Target: RlpA-like protein double-psi beta-barrel domain-containing protein, from Ceratobasidiaceae: MKGFFAVATAAVAVLSSVGSSSARSSHEKRVKHTGQMTWYHPPQENDGCGYKVPDGAPAVHVSSKYWRNGENCGQWVNLKANGKQSYGIVTGECKTCPSDGIDTAPLLFNDFGPQDDGLYQCEWNFMKKGWAPADIPECD
Starting nanobody, numbered sequentially along its chain: QVQLQESGGGLVQAGGSLRLSCAASGNISDFLFIGWYRQAPGKEREFVAGIFFRAAFYADSVKGRFTISRDNAKNTVYLQMNSLKPEDTAVYYCAAQLRGSSEYYWGQGTQVTVSS

Backbone model:
């Protein structure tokens, strides 16, 4: 039931206005991984997805389990660790990570704590392909 | 080829505001990255703010004071700079990377000078 129209009109419209809820798979959004979050030294050249990652960008490398020849390039992940939350964007592969581990650019790691801590336990999940964090103001 | 043209720099008193513009020759919604760097005399160029994979992010030194925004119809990205400090004095450069390219394109820069 997406709101107002399913209730009133016709309808009938499928008393189960289920259809509108299919905008994204709840399984993809809710499949959570638990593993070690570490950080990496940014490459001086193109990253695994084939582009040079901007300084300061909130990039992550996924383990070989999730790399899949770059199928997740440009997909956002939600990261929760040390009581904090942030988003990262997949730009490469961490070949040395455990299966559910995730490796972050240094400035993204700083959102969770000092780099000298080395690692945190992290709960993370892929966001739906095409999703991005909101909040680029548009000018009128 | 992508061409980037900055404007909006100038002299401003500490505590003041400026808005920089970066006009692009391409459709800015197709950019993988578009953003701002700055270089003060005698210092290395440093990242200020950018849009990467459609999300804004900022250097710690400008968070809360600077806001990046865009106008897709004008193919222009803006940097609103508030609460300016003398330490913000620098040449500000627009930079961009297209999808499918490893190369960055740079503007010529615009001078921002913050007097105390």
């Amino acid at each position: 039931m997406k709101g107002f129209f399913a209730v009133a009109t016709a309808a009938v419209a499928v008393l189960s206005s289920v259809g509108s809820s299919s905008a994204r798979s709840s399984h993809e959004k809710r499949v959570k991984h638990t593993g070690q979050m570490t950080w990496y030294h940014p490459p001086q050249e193109n990253d695994g997805c084939g582009y040079k990652v901007p300084d300061g960008a909130p990039a992550v490398h996924v383990s070989s389990k999730y790399w899949r020849n770059g199928e997740n390039c440009g997909q956002w992940v939600n990261l929760k660790a040390n009581g904090k939350q942030s988003y990262g964007i997949v730009t490469g592969e961490c070949k040395t990570c455990p299966s559910d581990g995730i490796d972050t650019a240094p400035l993204l790691f700083n959102d969770f704590g000092p780099q000298d801590d080395g690692l945190y336990q992290c709960e993370w999940n892929f966001m739906k392909k095409g999703w991005a964090p909101a909040d680029i103001p548009e000018c009128d | 080829q992508v061409q980037l043209q900055e404007s909006g720099g100038g002299l401003v008193q500490a505590g003041g505001s400026l808005r920089l513009s970066c006009a692009a020759s391409g459709n800015i919604s197709d950019f993988l990255f578009i953003g701002w760097y700055r270089q003060a005399p005698g210092k290395e160029r440093e990242f200020v703010a950018g849009i990467f994979f459609r999300a804004a992010f900022y250097a710690d030194s400008v968070k809360g004071r600077f806001t990046i925004s865009r106008d897709n119809a004008k193919n222009t990205v803006y940097l609103q700079m508030n609460s300016l400090k003398p330490e913000d004095t620098a040449v500000y450069y627009c930079a961009a990377q297209l999808r499918g390219s490893s190369e960055y394109y740079w503007g010529q820069g615009t001078q921002v000078t913050v007097s105390s």

No structure or outcome here is measured: the effect of each sequence change is inferred from the interface score that a structure prediction model gives its computed complex.

Trial 1. The starting nanobody is the first parent sequence, the running best against which each change is compared. What happens with three substitutions in its CDR2 loop: threonine in place of Ile51, isoleucine in place of Phe53 and asparagine in place of Phe57?

Result: The triple variant is far inferior by the score, so the parent sequence stays. In the parent, Ile51 packs against target Ile136, Phe53 against target Tyr51, Gly74, Trp76 and Ile89, and Phe57 against target Gly56, Ala57 and Pro58. The variant has no reliably predicted placement, so its contacts cannot be read. All three changes remove hydrophobic bulk, which may be the cause, but the trial cannot say which one matters most.

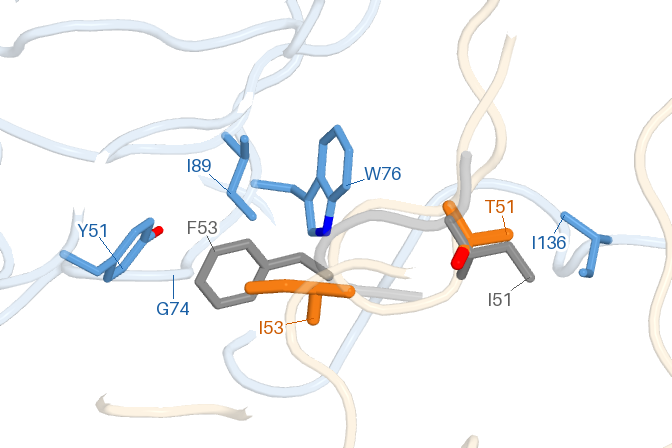
Threonine in place of Ile51 and isoleucine in place of Phe53, with the old side chains in gray, the new ones in orange and target residues Tyr51, Gly74, Trp76, Ile89 and Ile136 in blue. Throughout, dashed lines are the polar contacts of just the one model drawn; the discussion ignores those that don't recur across predictions.

Trial 2. What does valine in place of Phe53, in CDR2, do on its own?

Result: By the score this single substitution is far inferior, and the parent sequence is kept. Phe53 lies against target Tyr51, Gly74, Trp76 and Ile89. With valine the model finds no placement it trusts, so there are no new contacts to compare. Valine is hydrophobic too, but much smaller and not aromatic, so it probably fills less of the space beside these residues.

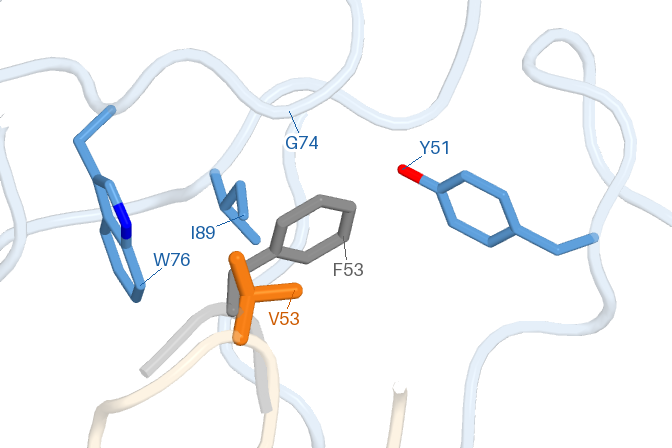
Valine in place of Phe53, shown with target residues Tyr51, Gly74, Trp76 and Ile89.

Trial 3. How does the parent sequence compare with a variant carrying isoleucine in place of Leu32 in CDR1, methionine in place of Ile51 in CDR2 and tyrosine in place of Ser102 in CDR3?

Result: The variant is inferior by the score, and none of its changes is carried forward. Position 32 still packs on target Tyr51, and position 51 still packs on target Ile136. Ser102 only grazes target Asn46 and Lys52, while the new tyrosine settles against Asn46. The listed contacts are kept or even extended, so they do not explain the loss, and the three changes cannot be separated.

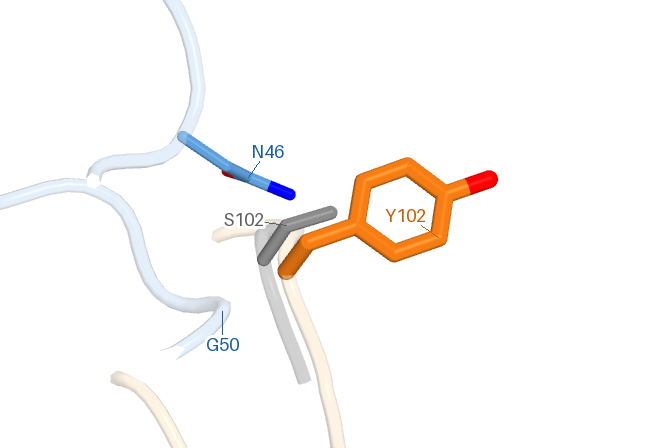
Tyrosine in place of Ser102, shown with target residues Asn46 and Gly50.

Trial 4. What follows from leucine in place of Phe57, near the end of CDR2?

Result: The score puts this variant far below the parent sequence, which remains in place. Phe57 packs on target Gly56, Ala57 and Pro58; with leucine, no dependable pose is predicted. Leucine keeps the hydrophobic character but gives up the aromatic ring. With no new contacts to read, why so modest a change costs so much stays open.

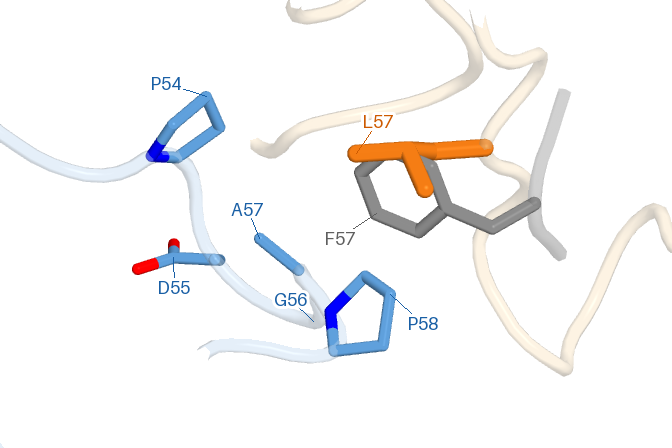
Leucine in place of Phe57, shown with target residues Pro54, Asp55, Gly56, Ala57 and Pro58.

Trial 5. Position 53 again: how does methionine in place of Phe53 fare?

Result: It is inferior by the score, though not by as wide a margin as valine, and the parent sequence stands. Methionine holds on to target Tyr51 and Ile89 but loses the packing on Gly74 and Trp76. A flexible, unringed side chain appears to cover this hydrophobic patch less fully than phenylalanine does.

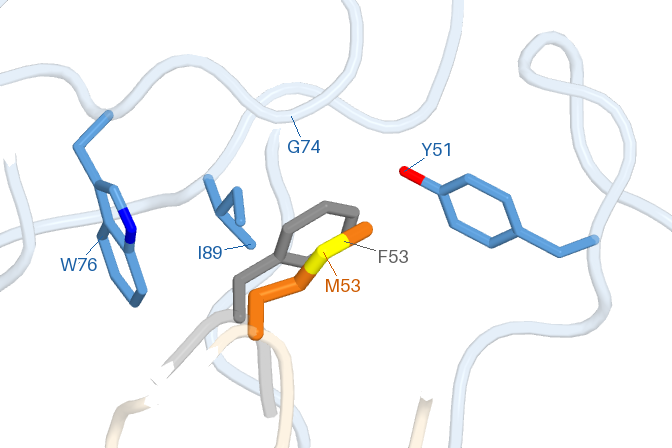
Methionine in place of Phe53, shown with target residues Tyr51, Gly74, Trp76 and Ile89.

Trial 6. What is the combined effect of arginine in place of Leu32 in CDR1, with histidine in place of Ala55 and glutamine in place of Phe57 in CDR2?

Result: The triple variant is far superior by the score and becomes the parent sequence, so all three substitutions are carried forward. Arg32 keeps the packing on target Tyr51. His55 retains Ala55's contacts with target Trp76 and Pro133 and adds packing and a hydrogen bond to target Asp135. Gln57 leaves target Gly56, Ala57 and Pro58 for Leu107. Elsewhere, the nanobody's Tyr37 gains a hydrogen bond to the backbone of target Asp55, while its Phe52 gives up target Val53, Ile89 and Thr91. The added polar contacts may help, but the gain belongs to the set, not to any one member.

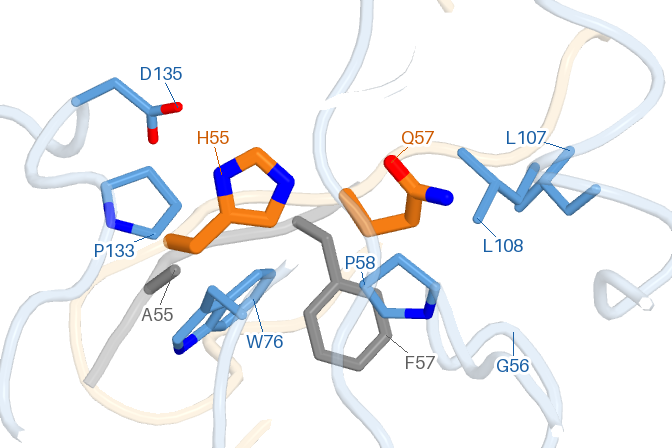
Histidine in place of Ala55 and glutamine in place of Phe57, shown with target residues Gly56, Pro58, Trp76, Leu107, Leu108, Pro133 and Asp135.

Trial 7. What does phenylalanine in place of Tyr104, in CDR3, change?

Result: It is far inferior by the score, and the parent sequence keeps its tyrosine. Tyr104 packs on target Lys52 and Pro54, and its side chain hydrogen-bonds to the backbone of Lys52. Phenylalanine has no hydroxyl and cannot make that bond, but the variant has no trustworthy pose, so whether this accounts for the whole drop cannot be settled.

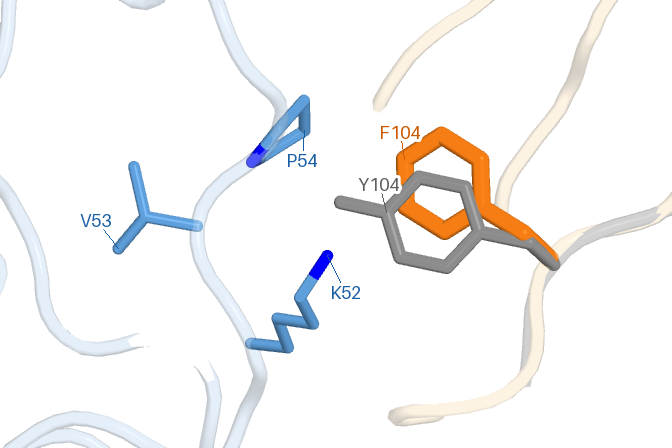
The variant with phenylalanine in place of Tyr104, laid onto the earlier design's pose, with target residues Lys52, Val53 and Pro54.

Trial 8. What does tryptophan in place of Phe52, in CDR2, do?

Result: The variant is superior by the score, and Trp52 joins the parent sequence. Phe52 packs on target Pro54, Gly56, Ala57 and Pro58. Tryptophan keeps all four and reaches target Trp76 as well, while the nanobody's Arg54 gains a backbone-to-backbone hydrogen bond with target Ile136. The larger aromatic surface is a likely reason for the predicted gain.

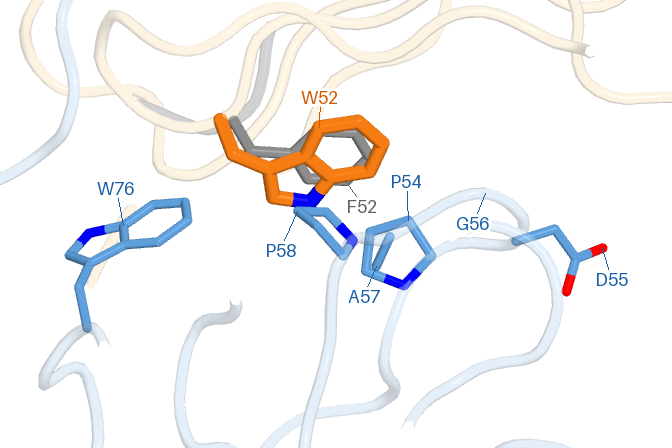
Tryptophan in place of Phe52, shown with target residues Pro54, Asp55, Gly56, Ala57, Pro58 and Trp76.

Trial 9. Position 57 now holds glutamine. What does arginine in place of Gln57 do?

Result: This variant too is superior by the score, and Arg57 is carried forward in the parent sequence. Gln57 packs only on target Leu107. Arg57 packs on target Pro58 and Leu108, hydrogen-bonds to the backbone of Leu107 and forms a salt bridge with Asp111. A long, positively charged side chain near an aspartate is a plausible source of the improvement.

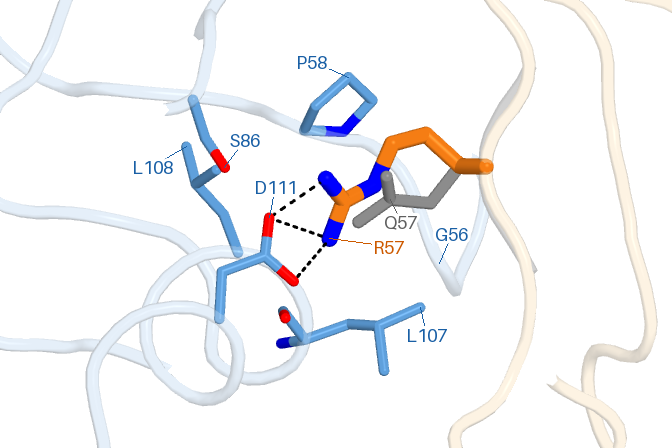
Arginine in place of Gln57, shown with target residues Gly56, Pro58, Ser86, Leu107, Leu108 and Asp111.

Trial 10. What if the charge is reversed, with aspartate in place of Arg57?

Result: The variant is far inferior by the score, and Arg57 stays in the parent sequence. Its contacts with target Pro58, Leu107, Leu108 and Asp111 have no readable replacement, because the model offers no confident arrangement. Aspartate would bring a negative charge towards the negative Asp111, so repulsion in place of attraction is a reasonable inference.

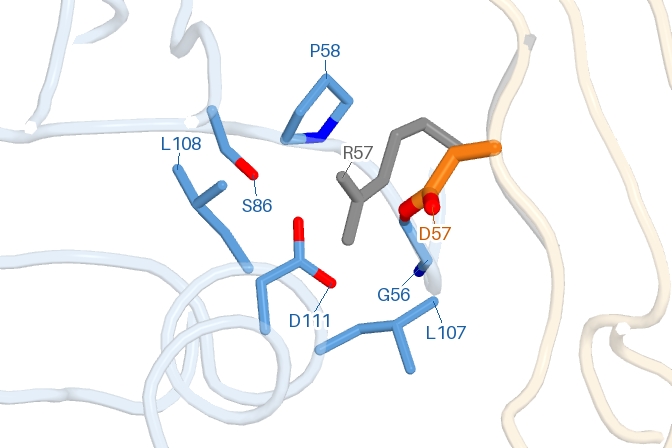
The variant with aspartate in place of Arg57, laid onto the earlier design's pose, with target residues Gly56, Pro58, Ser86, Leu107, Leu108 and Asp111.

Trial 11. What happens with asparagine in place of Arg32 in CDR1, together with serine in place of His55 and tyrosine in place of Arg57 in CDR2?

Result: By the score the combination is far inferior, and the parent sequence is unchanged. At stake are Arg32's packing on target Tyr51, His55's contacts with target Trp76, Pro133 and Asp135, and Arg57's salt bridge with target Asp111. No pose is predicted with confidence, so none can be followed into the variant. Neither asparagine nor tyrosine carries arginine's positive charge, which may contribute, but the three effects remain tangled.

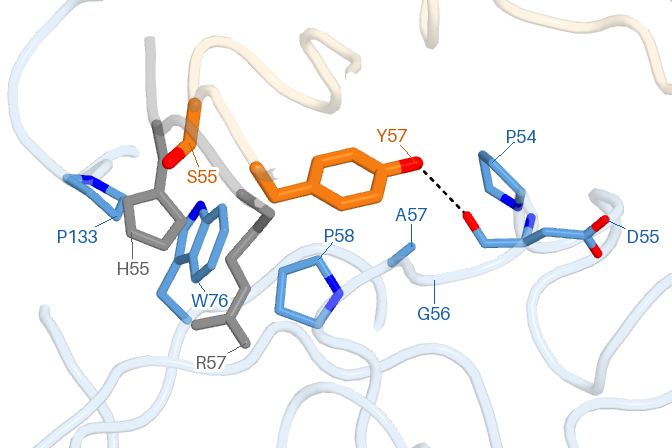
Serine in place of His55 and tyrosine in place of Arg57, shown with target residues Pro54, Asp55, Gly56, Ala57, Pro58, Trp76 and Pro133.

Trial 12. How does the parent sequence respond to tryptophan in place of Phe53 and leucine in place of Tyr58, both in CDR2, with glycine in place of Ser102 in CDR3?

Result: The variant is inferior by the score and is set aside. In this parent Phe53 packs on target Ile89; tryptophan makes only marginal contact with Trp76, Ile89 and Ile136. Tyr58's slight touch on target Leu107 disappears, and Ser102's packing on target Tyr51 thins out with glycine. The nanobody's Gln97 gains packing on target Pro54. Weaker packing fits the lower score, though no single change can be blamed.

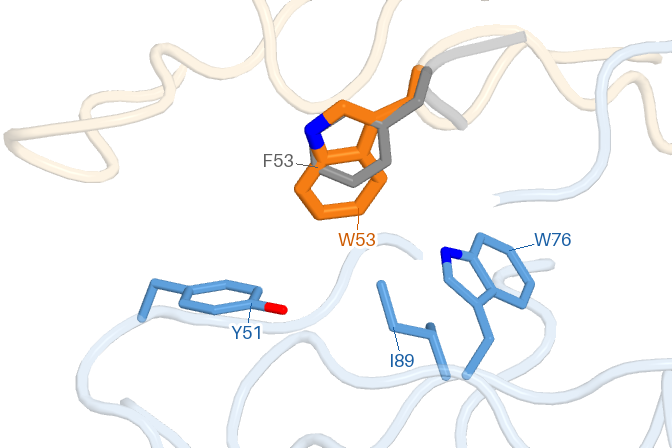
Tryptophan in place of Phe53, shown with target residues Tyr51, Trp76 and Ile89.

Trial 13. What is the effect of tyrosine in place of Arg32 in CDR1, with valine in place of both Ala56 and Ala59 in CDR2?

Result: The triple variant is far inferior by the score, leaving the parent sequence as it was. Tyr32 has no lasting contact with the target, whereas Arg32 packs on target Tyr51. Position 56 loses its backbone hydrogen bond to target Asp135, and position 59 loses a slight touch on Leu107. Nanobody residues Asp60, Ser69 and Arg70 also lose contacts, with target Asn110, Pro137 and Pro137 respectively. The loss of contacts is broad, and its origin cannot be assigned to one substitution.

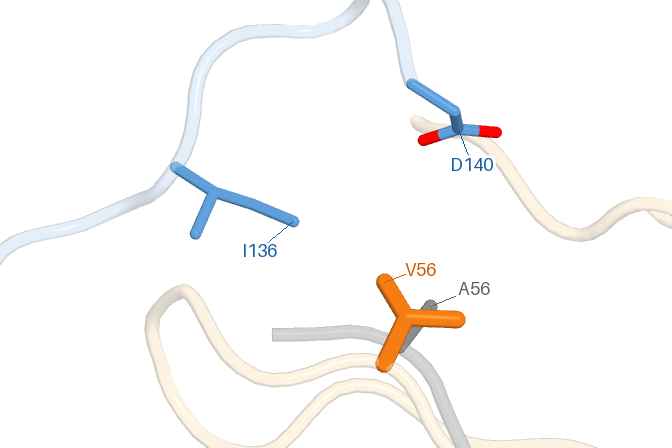
Valine in place of Ala56, with the old binder laid onto the new pose, shown with target residues Ile136 and Asp140.

Trial 14. What does histidine in place of Arg57 do?

Result: It is far inferior by the score, so arginine is retained in the parent sequence. Histidine still packs on target Pro58, Leu107 and Leu108, and it hydrogen-bonds to Asp111 and to the backbone of Gly56. What goes is the salt bridge with Asp111 and the hydrogen bond to the backbone of Leu107. Histidine is shorter and less reliably charged, which may matter, yet so large a drop exceeds what these contacts plainly explain.

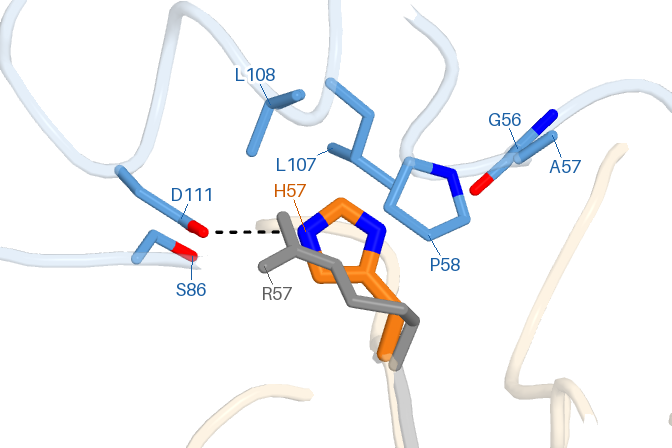
Histidine in place of Arg57, shown with target residues Gly56, Ala57, Pro58, Ser86, Leu107, Leu108 and Asp111.

Trial 15. Does isoleucine in place of Tyr58, in CDR2, alter the prediction?

Result: The two sequences are about level by the score, and the parent sequence is kept. Tyr58 only brushes target Leu107, and isoleucine makes no steady contact. The nanobody's Lys63 also loses its salt bridge with target Asp111, without a clear penalty. A side chain with so little contact would be expected to matter little.

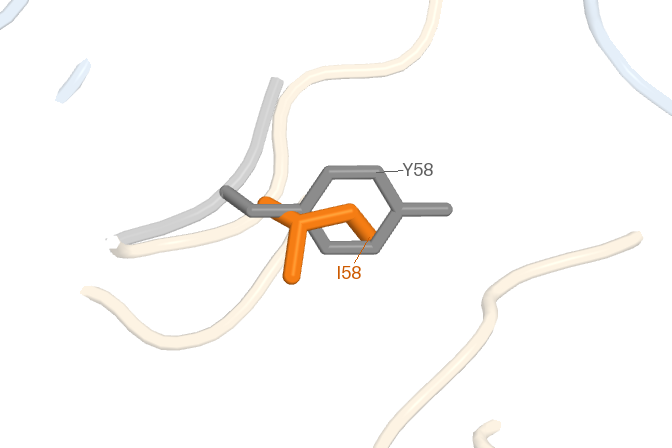
Isoleucine in place of Tyr58, where no target residue is close enough to be drawn.

Trial 16. What does phenylalanine in place of Ile51, in CDR2, do?

Result: The variant is inferior by the score, and Ile51 remains in the parent sequence. Phenylalanine still packs on target Ile136, but the surroundings change: Trp52 loses target Trp76, and the nanobody's Arg70 loses both a backbone-to-backbone hydrogen bond with target Pro137 and a salt bridge with Glu138. The bulkier ring may disturb these neighbors.

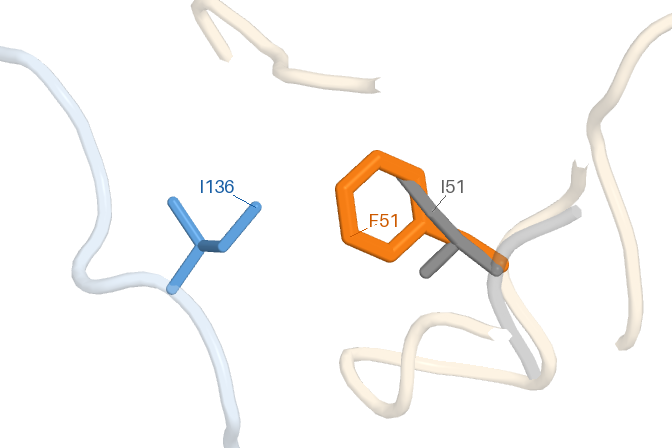
Phenylalanine in place of Ile51, shown with target residue Ile136.

Trial 17. And valine in place of Ile51?

Result: There is no real difference by the score, so the parent sequence holds. Valine keeps the packing on target Ile136, and the nanobody's Asn72 gains a hydrogen bond to target Glu138. Valine is close to isoleucine in shape and polarity, which probably explains why it is tolerated.

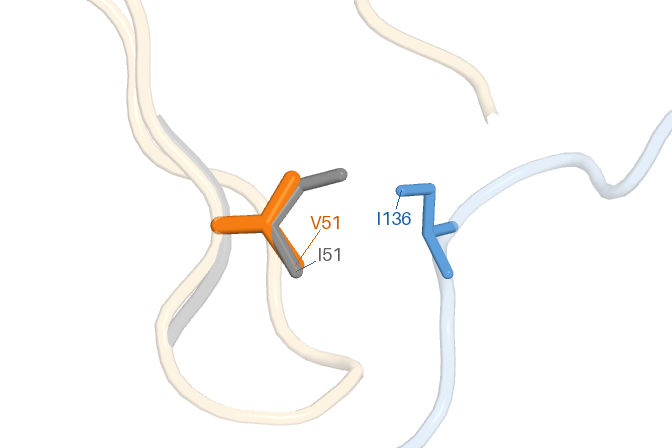
Valine in place of Ile51, shown with target residue Ile136.

Trial 18. What is the outcome of isoleucine in place of Phe53 and serine in place of Ala59 in CDR2, combined with glycine in place of Tyr104 in CDR3?

Result: The variant is on a par with the parent sequence by the score and does not replace it. Ile53 packs on target Ala132 instead of Ile89, and Ser59 merely touches Leu107, as Ala59 does. Gly104 loses Tyr104's packing on target Lys52 and Pro54 and its hydrogen bond to the backbone of Val53. The nanobody's Arg54 loses a salt bridge with target Glu138, while its Gln97 gains packing on Pro54. The contacts do not explain how the score holds up; offsetting effects are possible.

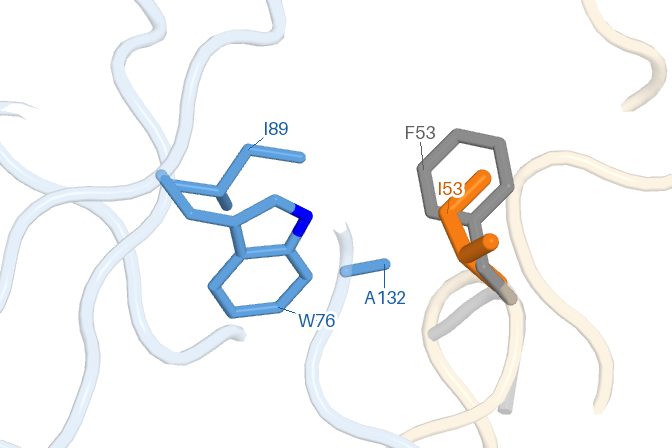
Isoleucine in place of Phe53, shown with target residues Trp76, Ile89 and Ala132.

The overall best is the parent sequence established in trial 9. It carries arginine in place of Leu32, tryptophan in place of Phe52, histidine in place of Ala55 and arginine in place of Phe57, and it is far superior to the starting nanobody by the score.
Best design: QVQLQESGGGLVQAGGSLRLSCAASGNISDFRFIGWYRQAPGKEREFVAGIWFRHARYADSVKGRFTISRDNAKNTVYLQMNSLKPEDTAVYYCAAQLRGSSEYYWGQGTQVTVSS

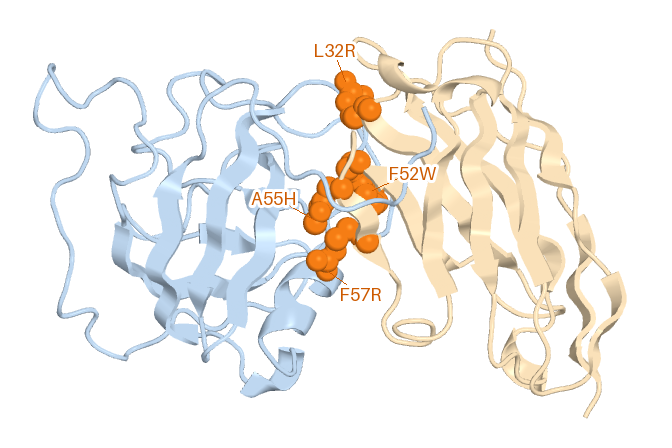
The whole final complex, with the target in pale blue, the binder in pale orange and the side chains that differ from the start as orange spheres.

What does this target want from a binder? The predictions point first to CDR2. At position 57 they favor arginine, whose length and positive charge suit target Asp111 and the neighboring Leu107 and Leu108. Aspartate and histidine are each far inferior to it, and leucine is far inferior to the original phenylalanine. At position 52 they favor a broad aromatic side chain, with tryptophan superior to phenylalanine beside target Pro54, Gly56, Ala57, Pro58 and Trp76. At position 51, facing target Ile136, they favor a compact hydrophobic side chain: isoleucine and valine are level, while phenylalanine is inferior.

Other positions call for more caution. Arg32, against target Tyr51, and His55, near target Trp76, Pro133 and Asp135, belong to the best design, but they arrived together with a change at position 57, so their separate worth is unknown. At position 53, phenylalanine beats valine and methionine in the starting nanobody, yet isoleucine is tolerated later as part of a triple change. At position 104, phenylalanine alone is far inferior to tyrosine, yet glycine within that same triple change is not, so the need for tyrosine may depend on the rest of the sequence. Position 58 appears permissive, since isoleucine alone makes no clear difference there.

The predictions therefore favor keeping a positive charge near target Asp111, broad aromatic cover over the stretch from Pro54 to Pro58, and a compact hydrophobic side chain against Ile136. They disfavor a negative charge at position 57 and extra bulk at position 51.